Recognition of a chitin-binding protein by a minibinder

A site built largely from β-strands poses two chemical problems at once. Its exposed backbone amides and carbonyls need hydrogen-bond partners in the proper register, while its mixture of aliphatic, aromatic and charged side chains needs a complementary surface. The chitin-binding protein of Amycolatopsis arida presents such a site, here to a minibinder of 72 residues. The structures and all effects on binding are computed estimates, presumably reasonable but never measured.

The target sequence is: MKTRMAGLWQAAQRDNRFTMNVYDQALHGADYYLVYITRQGFDPTRQSLRWSDFELVEEVGRTAPANNTRIDVDAGTRTGRHIVYTIWQASHMDQSYYLCSDVTFSGRR

The starting binder is: MDLEDFLPYLIQRFLSKKRGGTERYELPDGRRVEVRYKNPSNDPDAWQVIIRVTSPKHPDPDDLVFMYLEDD

Computed backbone of the complex, before any changes:
Amino acid sequence: MKTRMAGLWQAAQRDNRFTMNVYDQALHGADYYLVYITRQGFDPTRQSLRWSDFELVEEVGRTAPANNTRIDVDAGTRTGRHIVYTIWQASHMDQSYYLCSDVTFSGRR
Amino acid sequence: MDLEDFLPYLIQRFLSKKRGGTERYELPDGRRVEVRYKNPSNDPDAWQVIIRVTSPKHPDPDDLVFMYLEDD
Repeated sequence: MKTRMAGLWQAAQRDNRFTMNVYDQALHGADYYLVYITRQGFDPTRQSLRWSDFELVEEVGRTAPANNTRIDVDAGTRTGRHIVYTIWQASHMDQSYYLCSDVTFSGRR
Repeated sequence: MDLEDFLPYLIQRFLSKKRGGTERYELPDGRRVEVRYKNPSNDPDAWQVIIRVTSPKHPDPDDLVFMYLEDD
């Protein structure tokens, strides 16, 4: 386990190519998923997070309902701490999910 | 407040780990926002924020949604 940095939790270390598995107990399905990652150079200690700090890295169209949906993601050449932010528009309902996690990218694709 | 501005604020606030748990909000247009900050794994660094936005016309159901990031 990595040591907690001053005032912040450590973000899990990941290689730049990874898989996101979305668990969907209620079988909502998706009209689409949009995966965003913060731009290189965003500094959360110096600025407020804005929508414009996110860059689209993956797009998945309509998917059938399934308990697990796997999305392959490529963060490119990013290094250091980032936020992965996924928009999931549920099918058949006016309901959307926004799935977010901290990640520390190694730079290794 | 516009959802586009509100969500990044919530993400940054919760990922700063100021307070874990669940919070609920109602937008001016009647939509509901539920924020959960949780770690369903054994990795202490694998915290996640899950935000659900629902229409006022739908029930506010309990459903289980997780996200897992896996290395290739």

The binder's third strand pairs with the target backbone at S96, Y98 and C100, and its fourth strand at T19, N21 and Y23. Its first helix lies against target L49, W51, I83 and Y85. Every substitution below is in the binder, and each mutant is compared with its parent, the best design up to that point.

Provided D71→N is present, the binder's hold on the target is predicted to tighten. The aspartate, at the end of the fourth strand, forms a salt bridge with target R14. Asparagine instead rests against target D15 and hydrogen-bonds to its backbone, while the backbone of binder W47 gains a bond to target S101. A neutral amide that can donate hydrogen bonds probably suits the neighbourhood of D15 better than another carboxylate does. This mutant becomes the parent.

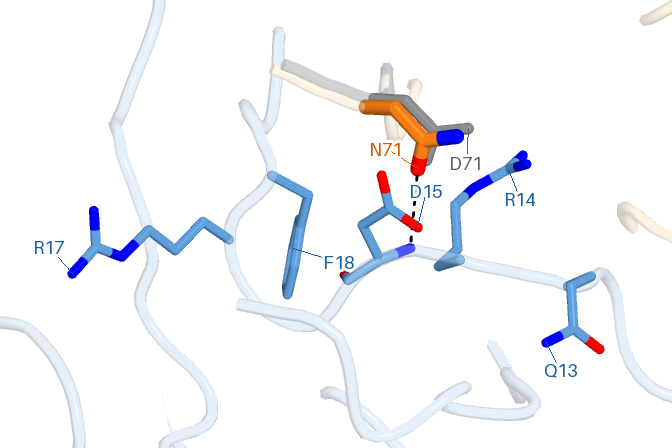
D71→N, with the old side chain in gray, the new one in orange, and target residues including R14 and D15 in blue. Each close-up shows one of several predicted models, with close polar atoms joined by dashes; the text follows the consensus of the predictions, so the two can differ.

In the presence of M67→D, predicted binding appears greatly diminished. The methionine extends from the fourth strand to target M20, L99, C100 and S101. Aspartate reaches only the first two, and the bond from binder W47 disappears. The likely cost is that of stripping water from a charge in a largely nonpolar patch. The parent is kept.

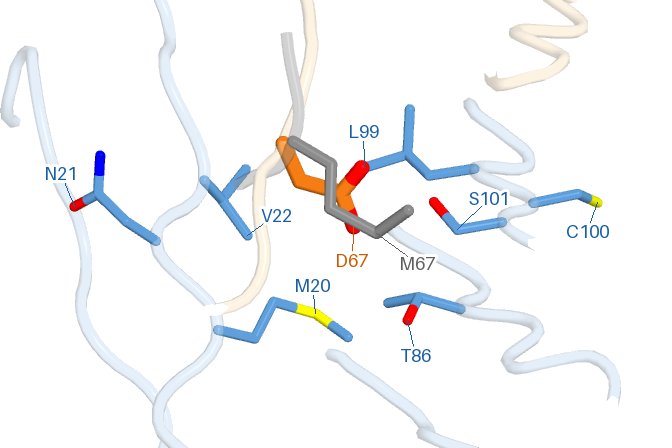
M67→D among target M20, L99, C100 and S101.

With Q48→H, the binder is expected to bind less avidly. The glutamine, on the third strand, only grazes target C100. Histidine hydrogen-bonds to target S101, but binder W47 loses its own bond to that serine and binder M67 withdraws from target C100 and S101. Disturbed packing may outweigh both the new bond and added contacts with target N21. The substitution is dropped.

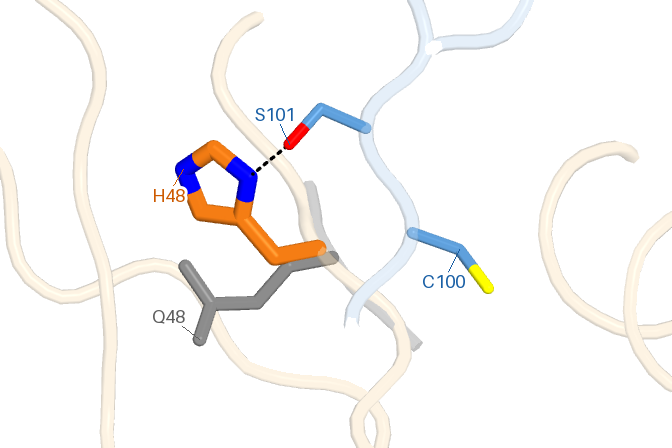
Q48→H beside target C100 and S101.

Provided T54→Y is present, the modelled grip stays about the same. Either side chain lies against target Q95 from the end of the third strand. The neighbouring binder S55 loses its contact and backbone pairing with target D94, which suggests some tolerance at this margin of the interface. Threonine stays.

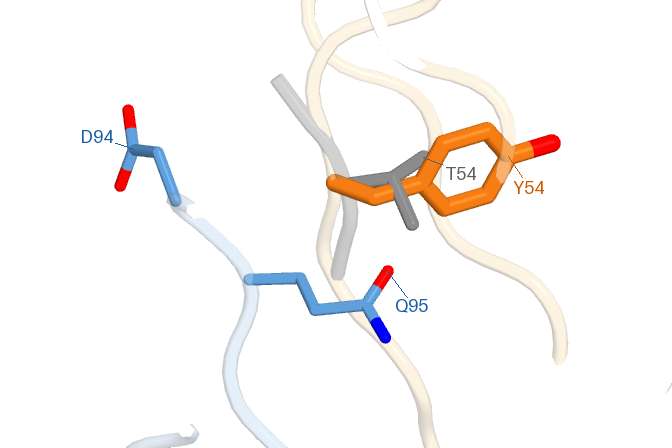
T54→Y beside target D94 and Q95.

In the presence of L64→Y + Y68→Q, computed binding appears diminished. In the loop before the fourth strand, tyrosine keeps the leucine's contacts with target Y23 and Q25 but loses one of its backbone hydrogen bonds to Q25. Glutamine at 68 preserves the backbone pairing with target N21, and binder K18 gains a contact with target W9. The lost bond may matter, but the two substitutions cannot be judged separately, and neither is kept.

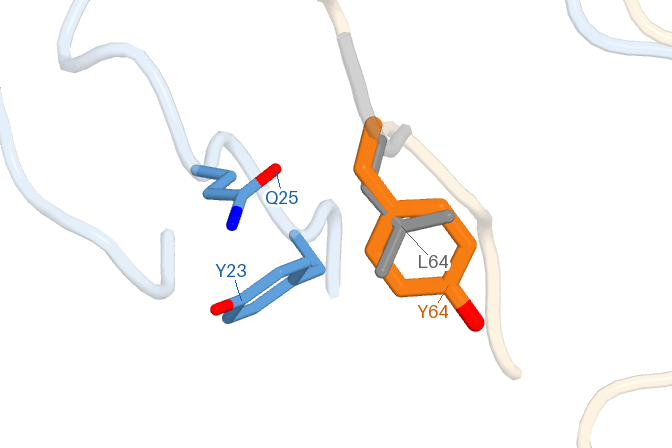
L64→Y against target Y23 and Q25.

With L69→I, the prediction is that the binder may well bind less avidly. Leucine on the fourth strand touches target R14, F18 and M20, and its backbone hydrogen-bonds to R14. Isoleucine loses M20 and that bond, and binder M67 slips away from target C100 and S101. Branching closer to the backbone seems to fit poorly here, even though new contacts form, including a salt bridge from binder D43 to target R14. Leucine is retained.

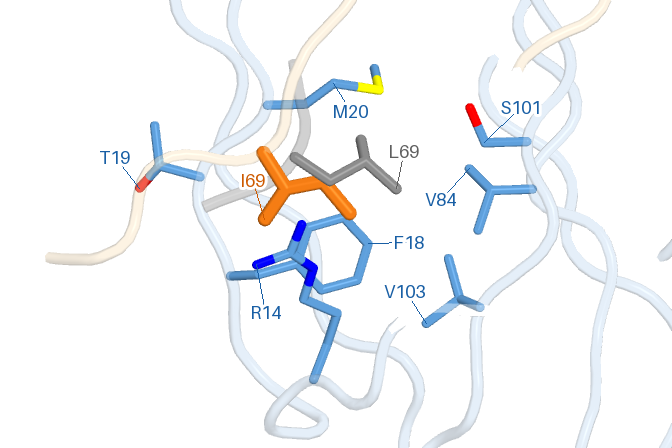
L69→I among target R14, F18 and M20.

Provided V65→T + Y68→W is present, the hold is expected to remain much as it was. Both positions lie on the fourth strand. Threonine, close to valine in shape, keeps the contacts with target W88 and Y97. Tryptophan preserves the pairing with target N21 and adds packing and another backbone hydrogen bond there, while binder W47 loses its bond to target S101. The pair is not carried forward.

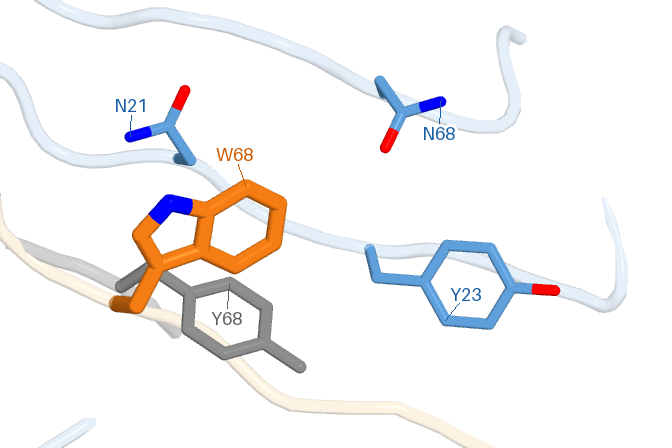
Y68→W near target N21, Y23 and N68.

In the presence of I11→Y, modelled binding falls sharply. In the parent this helix residue nestles against target L49, Y85 and C100. Tyrosine exchanges Y85 for I83 and hydrogen-bonds to the backbone of target S101, but binder Q12 loses its bonds to the backbone of target P44 and Q47. The larger ring probably prevents the helix from seating as before. The parent stands.

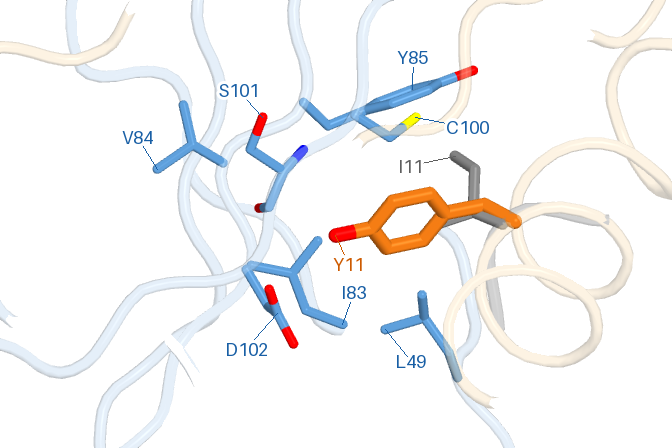
I11→Y among target L49, I83, Y85, C100 and S101.

With I51→Y, the binder is predicted to bind far less avidly. This third-strand position still pairs with and leans on target Y98, and the differences appear along the helix. Binder L3 and F14 gain contacts, whereas P8 leaves target L49 and R50, and binder Q12 loses its bond to target P44. Extra bulk on the strand plausibly displaces the helix. Isoleucine remains.

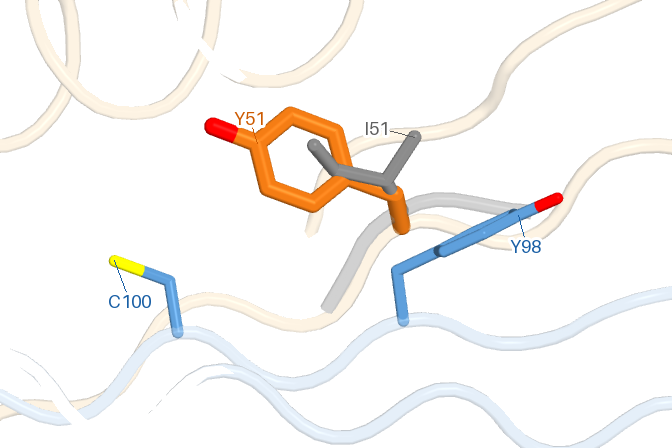
I51→Y beside target Y98 and C100.

Provided D72→I is present, the computed hold tightens. The binder's terminal aspartate touches target F18 and hydrogen-bonds to T19, but sits close to the target's own D72. Isoleucine gives up the T19 bond, pairs its backbone with target R17, and lies against target R17, F18 and D72. Binder N71 also gains hydrogen bonds to target R14 and D15. Relief of charge repulsion and longer strand pairing probably both help, and the loss of the bond from binder W47 seems affordable. This mutant, carrying N71 and I72, becomes the parent.

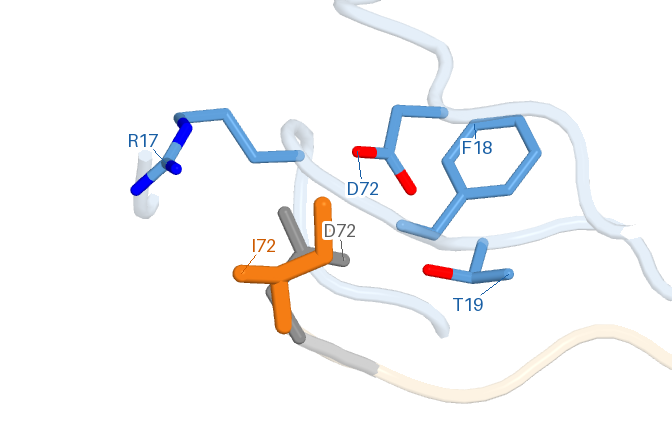
Binder D72→I beside target R17, F18, T19 and D72.

In the presence of Y68→E, predicted binding appears essentially unaffected. Glutamate replaces the ring's packing against target N21 with a hydrogen bond, and the backbone pairing persists. The main chain seems to do most of the work at this position. The parent keeps its tyrosine.

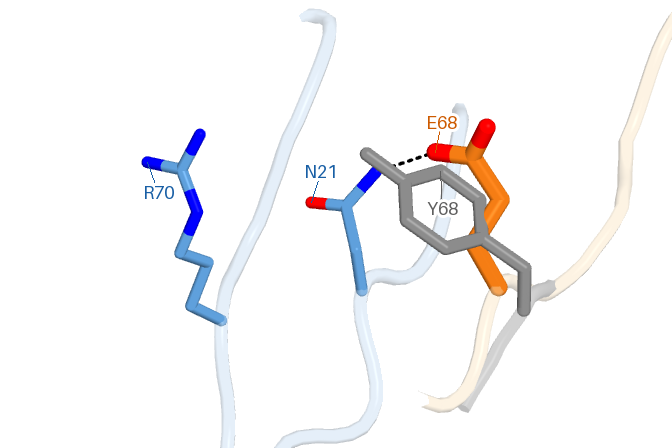
Y68→E near target N21 and R70.

With M67→D, now made in the current parent, the binder is expected to bind far less avidly. This time it shifts on the target. Aspartate leaves the methionine's patch around target M20 and L99 and hydrogen-bonds to target H28, Y97 and the backbone of Q25, close to the like charge of target D24. Binder D63 loses its own bonds to target H28 and Y97. The rearrangement again suggests that the nonpolar patch accommodates a carboxylate poorly, and the mutant is discarded.

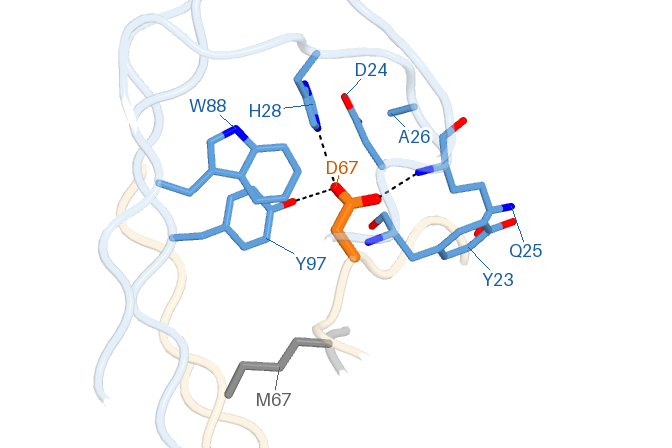
M67→D, with the old binder laid onto the new pose, near target D24, Q25, H28 and Y97.

Provided L15→F + M67→D is present, the hold is predicted to loosen greatly. On the helix, phenylalanine keeps target I83 and D102, loses M5, and adds C100 and S101. Aspartate scarcely reaches target Y23 and L99, and binder N71 loses hydrogen bonds to target R14 and D15. Since M67→D alone is very damaging, the result says little about phenylalanine. Neither substitution is kept.

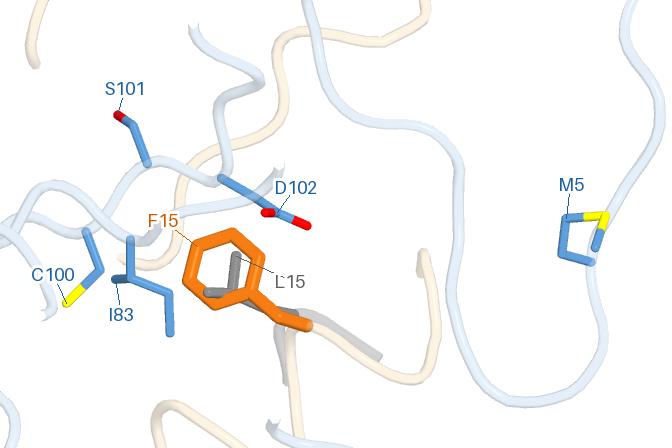
L15→F among target M5, I83, C100, S101 and D102.

In the presence of S16→A + S55→A, modelled binding appears enhanced. Serine 16 on the helix only brushes target M5, and alanine makes similarly glancing approaches to target R4, M5, G7 and W9. Loop position 55 keeps its contact and backbone pairing with target D94. Binder F14 gains target C100 and binder T54 hydrogen-bonds to target Q95, while binder E4 stops packing against target W51. Alanine's preference for helices may contribute, but the contacts offer no clear explanation, and neither substitution can take sole credit. Both enter the parent.

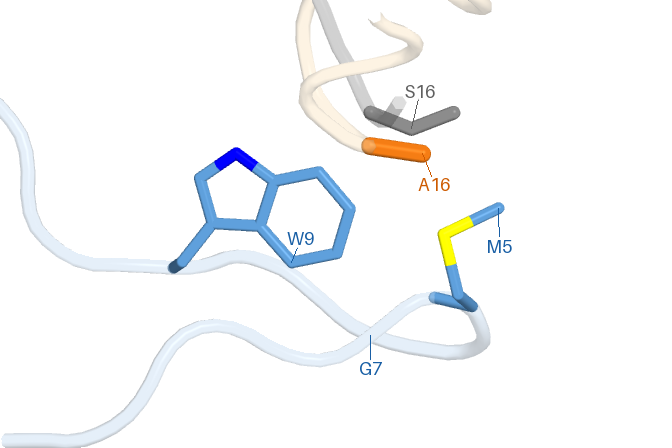
S16→A near target M5, G7 and W9.

With I11→F + Y68→F, the binder may well bind far less avidly, according to the prediction. In the parent, I11 fits against target L49, I83, Y85 and C100, and binder Y68 pairs with target N21. The mutant cannot be placed reliably on the target, so its contacts are unknown. Crowding at position 11 would agree with the effect of tyrosine there, although this pair does not isolate it. The parent is unchanged.

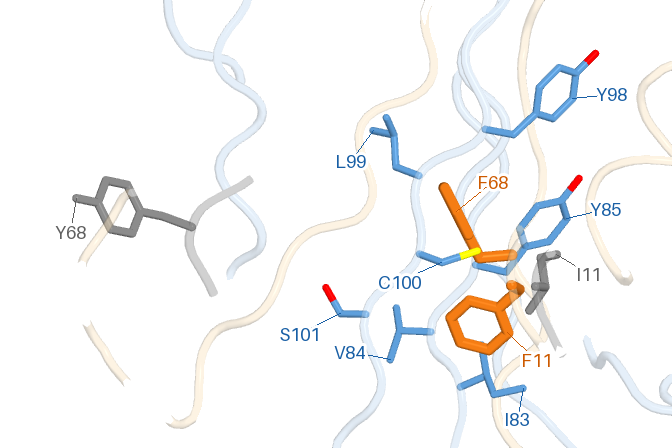
I11→F + Y68→F laid onto the earlier design's pose, with target I83, Y85, Y98 and C100.

Provided L64→T + E70→T is present, the computed hold loosens markedly. The binder shifts, and position 64 gives up target Y23 and Q25 without finding a stable partner. Position 70 on the fourth strand now pairs with target C100 instead of T19. Loss of the original strand pairing probably explains the decline, though it cannot be assigned to either substitution. Both are dropped.

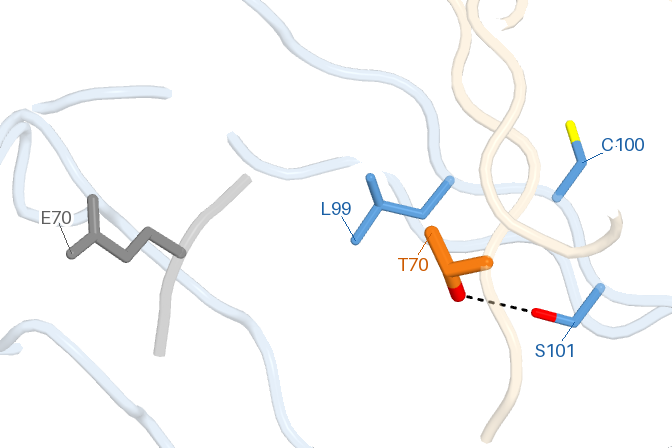
E70→T, with the old binder laid onto the new pose, beside target L99, C100 and S101.

The best design therefore carries S16→A + S55→A + D71→N + D72→I. Its interface is modelled with confidence, and it is predicted to bind far better than the starting binder.

Its sequence is: MDLEDFLPYLIQRFLAKKRGGTERYELPDGRRVEVRYKNPSNDPDAWQVIIRVTAPKHPDPDDLVFMYLENI

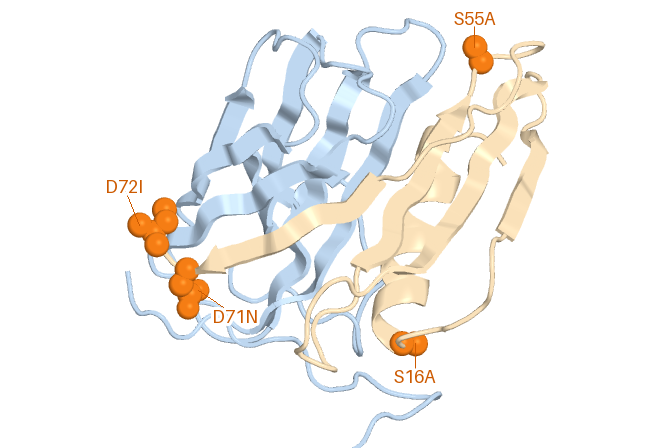
The whole final complex, with the target in pale blue, the binder in pale orange, and the side chains that differ from the start as orange spheres.

The predictions favor a binder that pairs its backbone with two stretches of this target: binder positions 49, 51, 53 and 55 run along target C100 to D94, and the even positions from 64 to 72 along target Q25 to R17. Closely fitted nonpolar side chains support that framework. These are isoleucine at 11 against target L49, I83 and Y85, isoleucine at 51 against target Y98, methionine at 67 against target M20 and L99, and leucine at 69 against target F18 and M20. Leucine at 64 also seems worth keeping, although it is replaced only in double mutants, and binder Q12 and D63 supply polar anchors that are not tested directly.

Near target D15 and D72, the predictions favor neutral side chains, with an amide at binder position 71 and an aliphatic group at 72. Alanines at 16 and 55 are favored as a pair, and positions 54 and 68 allow some variation. The changes to avoid are aromatic bulk at 11 or 51, a carboxylate at 67, isoleucine at 69 and histidine at 48, even where they bring a new hydrogen bond or contact.